Scientist: What is the target?

Colleague: The N-terminal domain of a PadR transcription regulator from Clostridiaceae.

Scientist: This is the target's sequence: MDNYNLHLSSIEDIKEEEKRLHEEYKRKLSELKKIQKEKESVGQVFTKGLLPIYVLHILSIAPSNGYDIANKIGERTNGLWIPSTGGIYPLLKKLEKDEYIIGEWDDPKKKFQKVYSLTQKGIEEYESRKHLLKPKIEEALKVFKIIYKDLYK

The starting minibinder has 68 residues: SESSSSEETEEEIEELERAIRILFRAIERLADEMVEQDEEDEEAEDLIGDLFERAMAAMEELDELESQ

Co-folded model of the target and the binder:
Amino acid sequence: MDNYNLHLSSIEDIKEEEKRLHEEYKRKLSELKKIQKEKESVGQVFTKGLLPIYVLHILSIAPSNGYDIANKIGERTNGLWIPSTGGIYPLLKKLEKDEYIIGEWDDPKKKFQKVYSLTQKGIEEYESRKHLLKPKIEEALKVFKIIYKDLYK
Amino acid sequence: SESSSSEETEEEIEELERAIRILFRAIERLADEMVEQDEEDEEAEDLIGDLFERAMAAMEELDELESQ
């Protein structure tokens, strides 16, 4: 591949090659992220599944915006679990679409962020999810306790 | 003149408020799109996180301007 033979290339040819390289770069990044996601631990997957009910729990205590929710989870878990706002906002929109929460402007004049509260439907859904989850969490705790004792004492 | 300087600060505040609103509405649109597709999209989650950081930085700048 001799660059001198391509020095007569139009500006469009150069832009086309730049686009091709950019698309190849994005493709390779996507492949690497798939490999990384496939190596996620079981513990990380389990914690991810708990985010929806824990958000409902936070909102059962007090109305909160997405930033507040992430911070409250981080504080409650002593920094062991700090959910990203990137994961929190889609969850809030889904809960709102399902009518489990309702948002009101934190500052009606500025209209930056919404503060979310549970609806009556949301309270009932939270209590139902709590009830169904309880035996599963109790089982998981027992299994982890056995594994820990077998491996470390 | 002083009246012009006060008007410049108020214009900066209004521009910053508009930018912050645009960032939050973009976050909301991306989140709505993720819900509609019902599919995990790590790139979209990363973008939401980035937009949020920009919005927080802009809100800090707004607080500085309003406290002058």
């Amino acid at each position: 591949m001799d660059n001198y033979n391509l020095h007569l290339s139009s500006i469009e040819d150069i832009k086309e090659e730049e686009k091709r390289l950019h698309e190849e770069y994005k493709r390779k990044l996507s492949e690497l992220k798939k490999i990384q996601k496939e190596k996620e631990s079981v513990g990380q997957v389990f914690t991810k599944g708990l985010l929806p009910i824990y958000v409902l729990h936070i909102l059962s205590i007090a109305p909160s915006n997405g930033y507040d929710i992430a911070n409250k989870i981080g504080e409650r878990t002593n920094g062991l679990w700090i959910p990203s706002t990137g994961g929190i906002y889609p969850l809030l929109k889904k809960l709102e679409k399902d009518e489990y929460i309702i948002g009101e402007w934190d500052d009606p004049k500025k209209k930056f962020q919404k503060v979310y509260s549970l609806t009556q439907k949301g309270i009932e859904e939270y209590e139902s999810r709590k009830h169904l989850l309880k035996p599963k969490i109790e089982e998981a705790l027992k299994v982890f306790k056995i594994i820990y004792k077998d491996l470390y004492k | 003149s002083e009246s012009s300087s006060s008007e410049e600060t108020e214009e900066e505040i209004e521009e910053l408020e508009r930018a912050i609103r645009i960032l939050f509405r973009a976050i909301e649109r991306l989140a709505d799109e993720m819900v509609e597709q019902d599919e995990e999209d790590e790139e979209a989650e990363d973008l939401i996180g980035d937009l949020f950081e920009r919005a927080m930085a802009a809100m800090e700048e707004l607080d500085e301007l309003e406290s002058q």

Where does it sit?

Colleague: Its two helices lie across a helical patch containing target residues Y67, T85, G86, Y89, P90 and K93, and reach the target's K109–Q113 loop. No experiments stand behind these structures or binding outcomes; all are predictions.

Scientist: Each mutant is compared with the best binder so far, the reference, which is initially the starting design. Binder edits F24M, E40N and M59V together: good idea or bad idea?

Colleague: Bad idea; predicted binding drops sharply, and no reliable pose remains. In the reference, F24 on helix 1 rests against target F112 and Q113, M59 on helix 2 also meets F112, and loop residue E40 grazes target K48. Losing a ring and shortening M59 may leave F112 poorly covered, but no edit can be blamed alone.

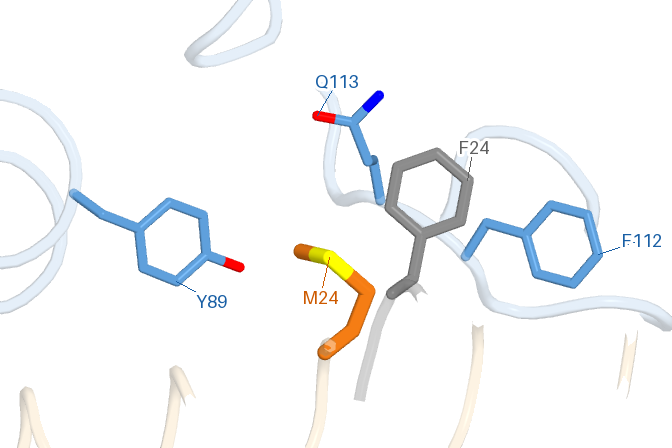
F24M near target Y89, F112 and Q113, with the old side chain gray, the new one orange and target residues blue. Only one of the repeated predictions is pictured each time, with dashes for its possible hydrogen bonds; only those that persist from model to model count as bonds in the text.

Scientist: Up, down or flat: how does I48S affect binding?

Colleague: Far down in the prediction, with no convincing placement. Binder I48, on helix 2, nestles against target G86, Y89 and P90. Small, polar serine probably cannot fill that greasy space.

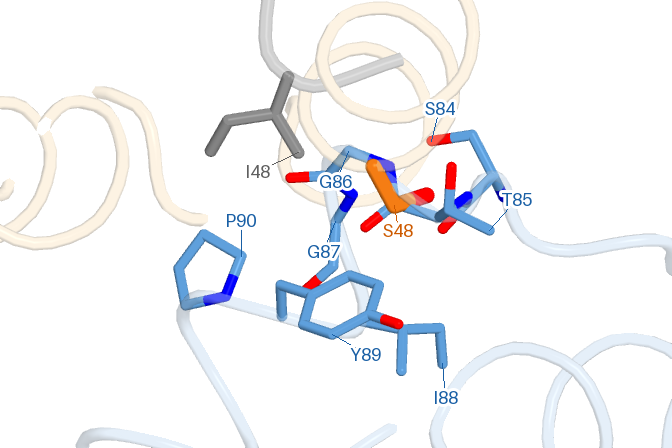
I48S overlaid on the reference pose, near target G86, Y89 and P90.

Scientist: Is the E17Y and I48T mutant tighter or looser?

Colleague: Much looser, as modelled, and its position is uncertain. E17, on helix 1, lies against target F112 in the reference. Threonine keeps the branching of I48 but is shorter and polar, so it may share serine's problem, though the tyrosine could contribute too.

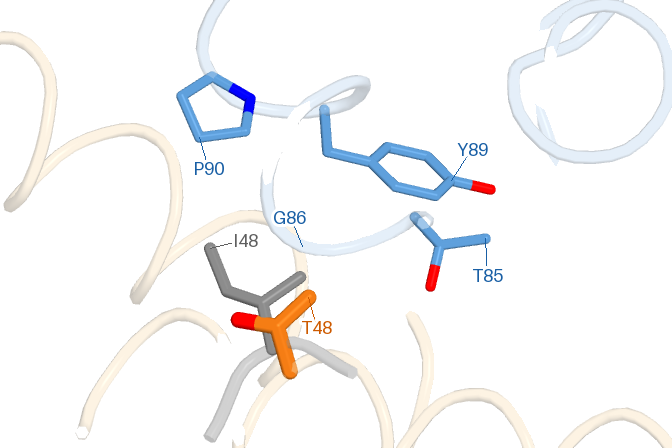
I48T near target T85, G86, Y89 and P90.

Scientist: Does E40L with E45D make a poorer binder?

Colleague: Yes, a far poorer one is predicted, again without a trustworthy pose. Leucine removes a negative charge near target K48, while aspartate shortens the helix 2 side chain that meets target G86. Those modest contacts don't readily explain so large a loss.

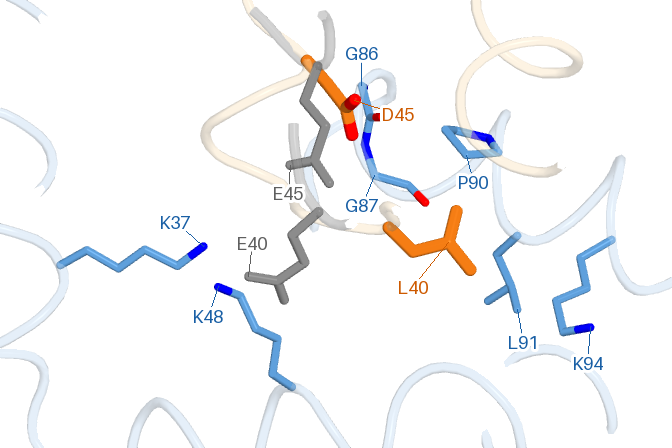
E45D and E40L overlaid on the reference pose, near target K48, G86 and P90.

Scientist: I20E, M34F and E66K: stronger or weaker?

Colleague: Much weaker by prediction, with no settled binding mode. On helix 1, I20 contacts target F112 and M34 contacts target P90; on helix 2, E66 forms a salt bridge with target K110. The edits put a charge against a ring, add rigid bulk beside the proline and bring two lysines together. Any could hurt, so the starting design remains the reference.

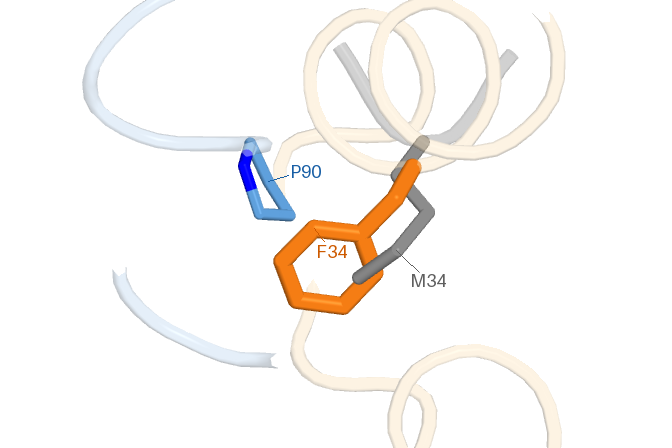
M34F overlaid on the reference pose, beside target P90.

Scientist: Does I48F tend to improve or spoil binding?

Colleague: It spoils predicted binding badly and leaves no dependable pose. Phenylalanine is hydrophobic, so greasiness alone isn't enough. Taken with serine, this suggests the space by target G86, Y89 and P90 selects for isoleucine's size and shape.

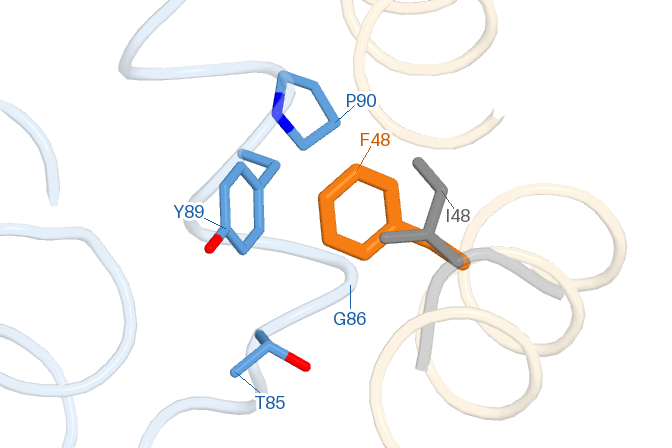
I48F overlaid on the reference pose, near target T85, G86, Y89 and P90.

Scientist: E45K with F52D: good idea or bad idea?

Colleague: Good idea; predicted affinity rises, and this becomes the reference. K45 meets target G86 as the glutamate did. F52, on helix 2, lay against target Y67, T85 and Y89; D52 gives up Y67 but stays against T85 and Y89 and hydrogen-bonds to both. Binder M56 now reaches Y67, and M59 reaches target Q113. Hydroxyl-bearing residues plausibly suit a carboxylate, though the two edits share the credit.

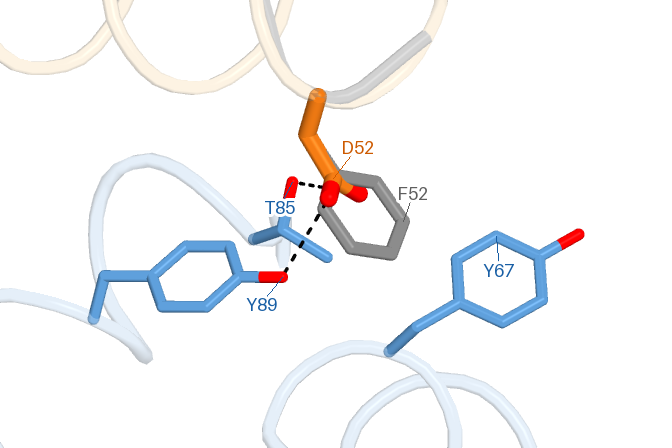
F52D near target Y67, T85 and Y89.

Scientist: Up, down or flat for E66D?

Colleague: Down, in the prediction. The salt bridge from E66 to target K110 dwindles to a glancing contact. Aspartate has the same charge but is one carbon shorter, so reach seems to matter.

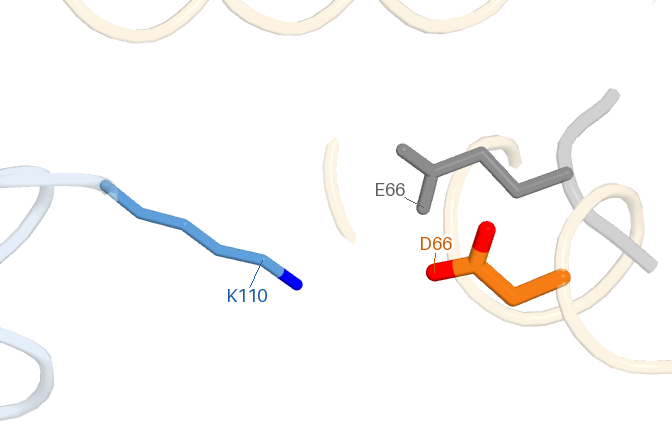
E66D beside target K110.

Scientist: Is E17D tighter or looser than the reference?

Colleague: Predicted to be looser. Both side chains lie against target F112, so the contacts don't show why. The shorter one may offer the ring less surface.

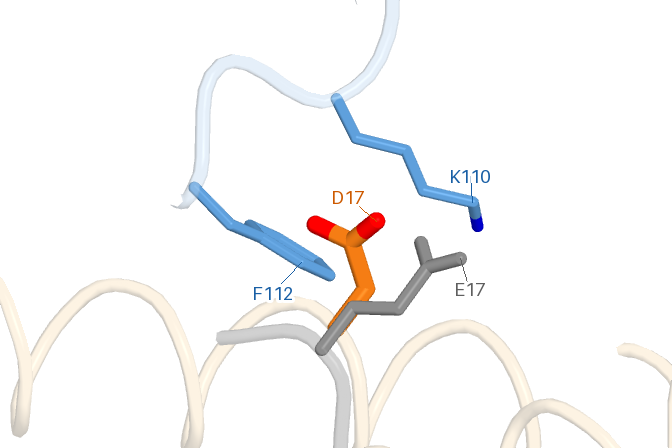
E17D near target K110 and F112.

Scientist: Does E15R with E42D make a poorer binder?

Colleague: No, an equivalent one is expected, so the reference stays. Neither position 15 on helix 1 nor 42 on helix 2 holds a lasting target contact, before or after, which may be why even a charge reversal is tolerated.

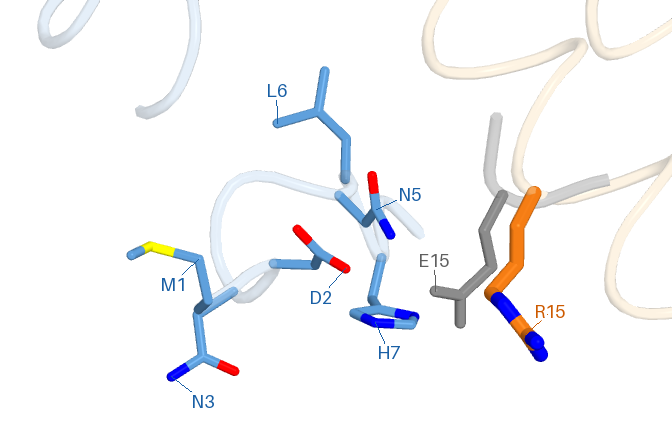
E15R with the target's N-terminal residues, including M1, D2 and N3.

Scientist: E12Q and E15D: stronger or weaker?

Colleague: Neither; predicted binding is about equal, and the edits aren't kept. Both helix 1 positions lack steady contact with the target in either form, so their charge and length appear to matter little.

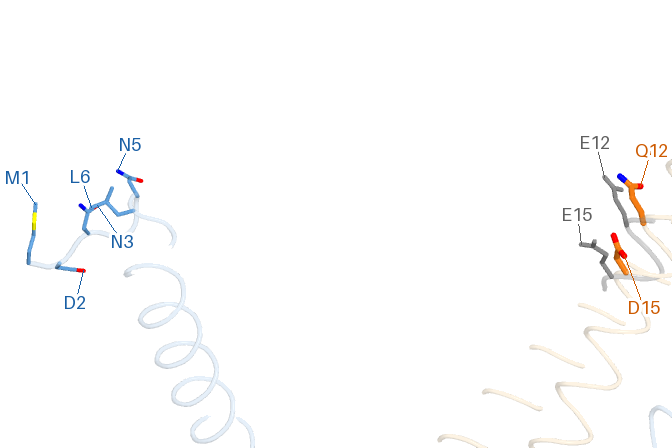
E15D and E12Q with target M1, D2, N3, N5 and L6.

Scientist: Does G49F improve or spoil things?

Colleague: It improves predicted binding and joins the reference. G49, on helix 2, only brushes target T85 and G86. The phenylalanine brushes those and S84, which hardly explains the gain. Replacing flexible glycine may steady the helix beside binder I48.

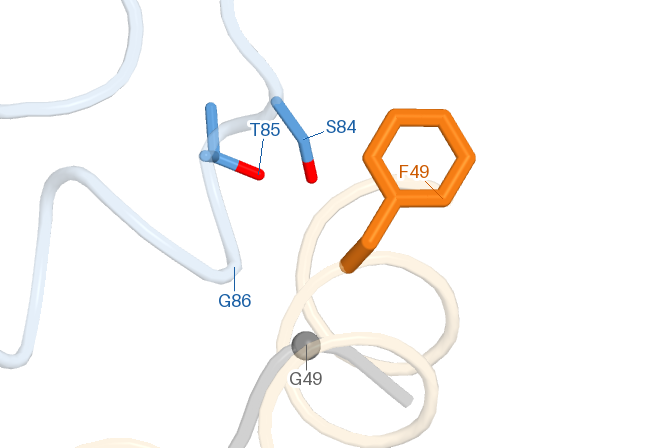
G49F near target S84, T85 and G86.

Scientist: Q37E, A44K and M56Q: good idea or bad idea?

Colleague: Good idea; computed affinity rises, and all three are carried forward. Position 37 on helix 1 and position 44 on helix 2 have no persistent target contact either way. Q56, on helix 2, rests on target Y67 as methionine did. A polar side chain of similar length may suit that spot, or the new charges may help the fold, but the contacts don't single out a cause.

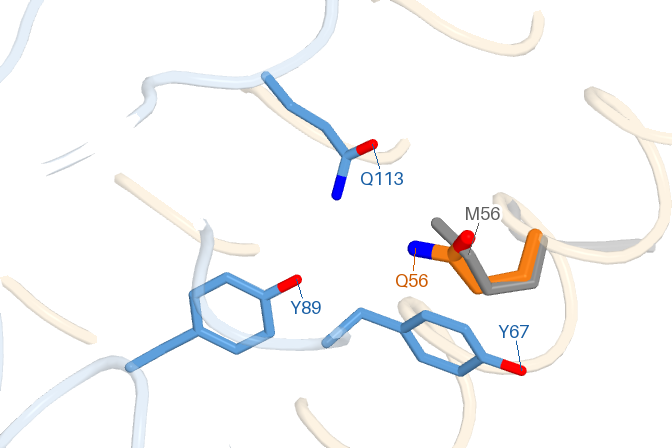
M56Q near target Y67, Y89 and Q113.

Scientist: Up, down or flat for E17D with E66P?

Colleague: Far down, as predicted. In the current reference, E17 and E66 both form salt bridges with target K110. D17 keeps only its F112 contact, and P66 makes no steady contact; proline may also disturb the end of the helix. Binder V35 picks up target P90, but that apparently can't offset releasing K110.

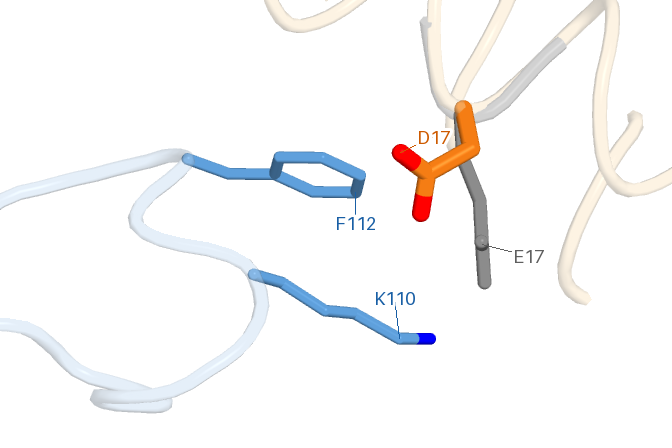
E17D near target K110 and F112.

Scientist: Is L47Q tighter or looser?

Colleague: Neither; modelled affinity matches the reference, which stays. Although it neighbours I48 on helix 2, position 47 doesn't engage the target as leucine or glutamine.

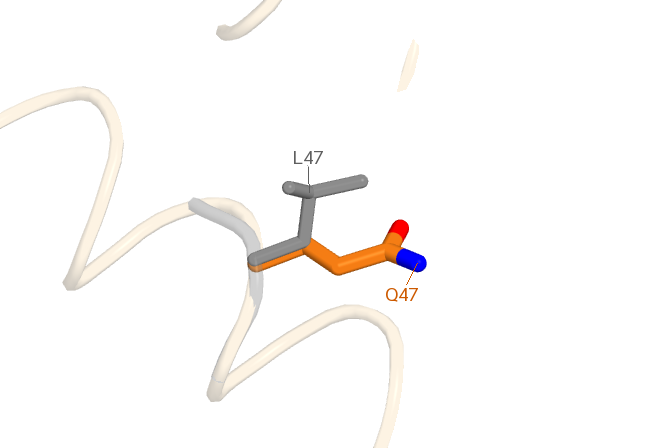
L47Q, with no target residue close enough to show.

Scientist: Is L65V a poorer binder?

Colleague: Yes, poorer in the prediction. Neither side chain at this helix 2 position has a steady target contact, yet binder E17 loses its bridge to target K110, and M59 loses target Q113. Valine is smaller and less comfortable in helices, so it may unsettle the structure supporting those contacts.

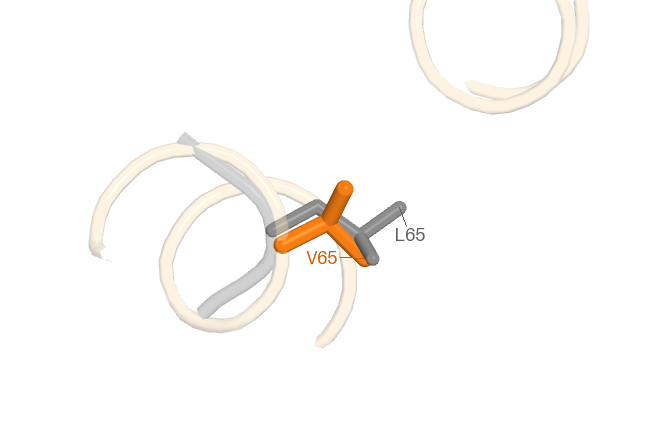
L65V, with no target residue close enough to show.

Scientist: E28R with Q56N: stronger or weaker?

Colleague: Weaker, by prediction. E28, on helix 1, lies along target K93 and forms a salt bridge with it. R28 instead leans on target W105 and hydrogen-bonds to the backbone of F112. N56 still meets target Y67, but the pose shifts and E17 loses its bridge to K110. The charge reversal near K93 is a plausible cause, though it isn't isolated.

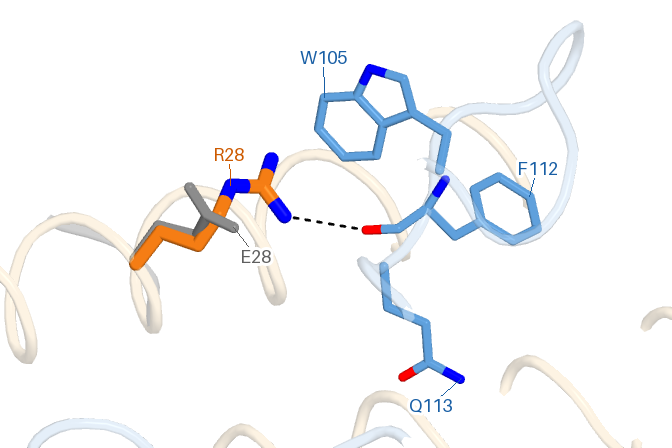
E28R near target W105, F112 and Q113.

Scientist: Which design comes out best overall?

Colleague: The one carrying Q37E, A44K, E45K, G49F, F52D and M56Q. It is predicted to bind far better than the start, with a confidently modelled interface.

Its sequence is: SESSSSEETEEEIEELERAIRILFRAIERLADEMVEEDEEDEEKKDLIFDLDERAQAAMEELDELESQ

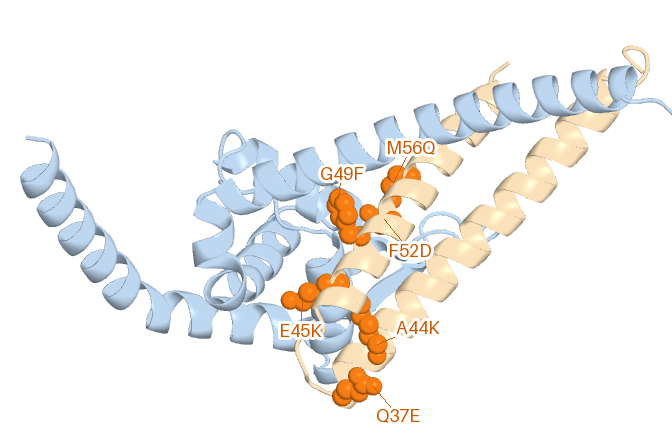
The final complex, with the target pale blue, the binder pale orange and side chains that differ from the start as orange spheres.

Scientist: So what does this target want from a binder?

Colleague: The predictions favor isoleucine at binder position 48, against target G86, Y89 and P90, with I27, A31 and M34 extending that nonpolar contact. They favor keeping I20, F24, M59 and L62 around target F112, though the evidence there comes from combined edits and the pose.

The target's lysines call for acids: full-length glutamates at binder positions 17 and 66 for K110, and E28 and D32 for K93. The best model also has binder D52 hydrogen-bonding to target T85 and Y89, Q56 against Y67, and R21 and R25 bonding to the loop's backbone. Phenylalanine is preferred over glycine at binder position 49, while 12, 15, 42 and 47 tolerate the changes tried.

The predictions argue against small polar or aromatic residues at 48, shorter acids at 17 or 66, and probably positive charges facing the target's lysines. They also favor keeping L65, which seems to support the interface from outside it.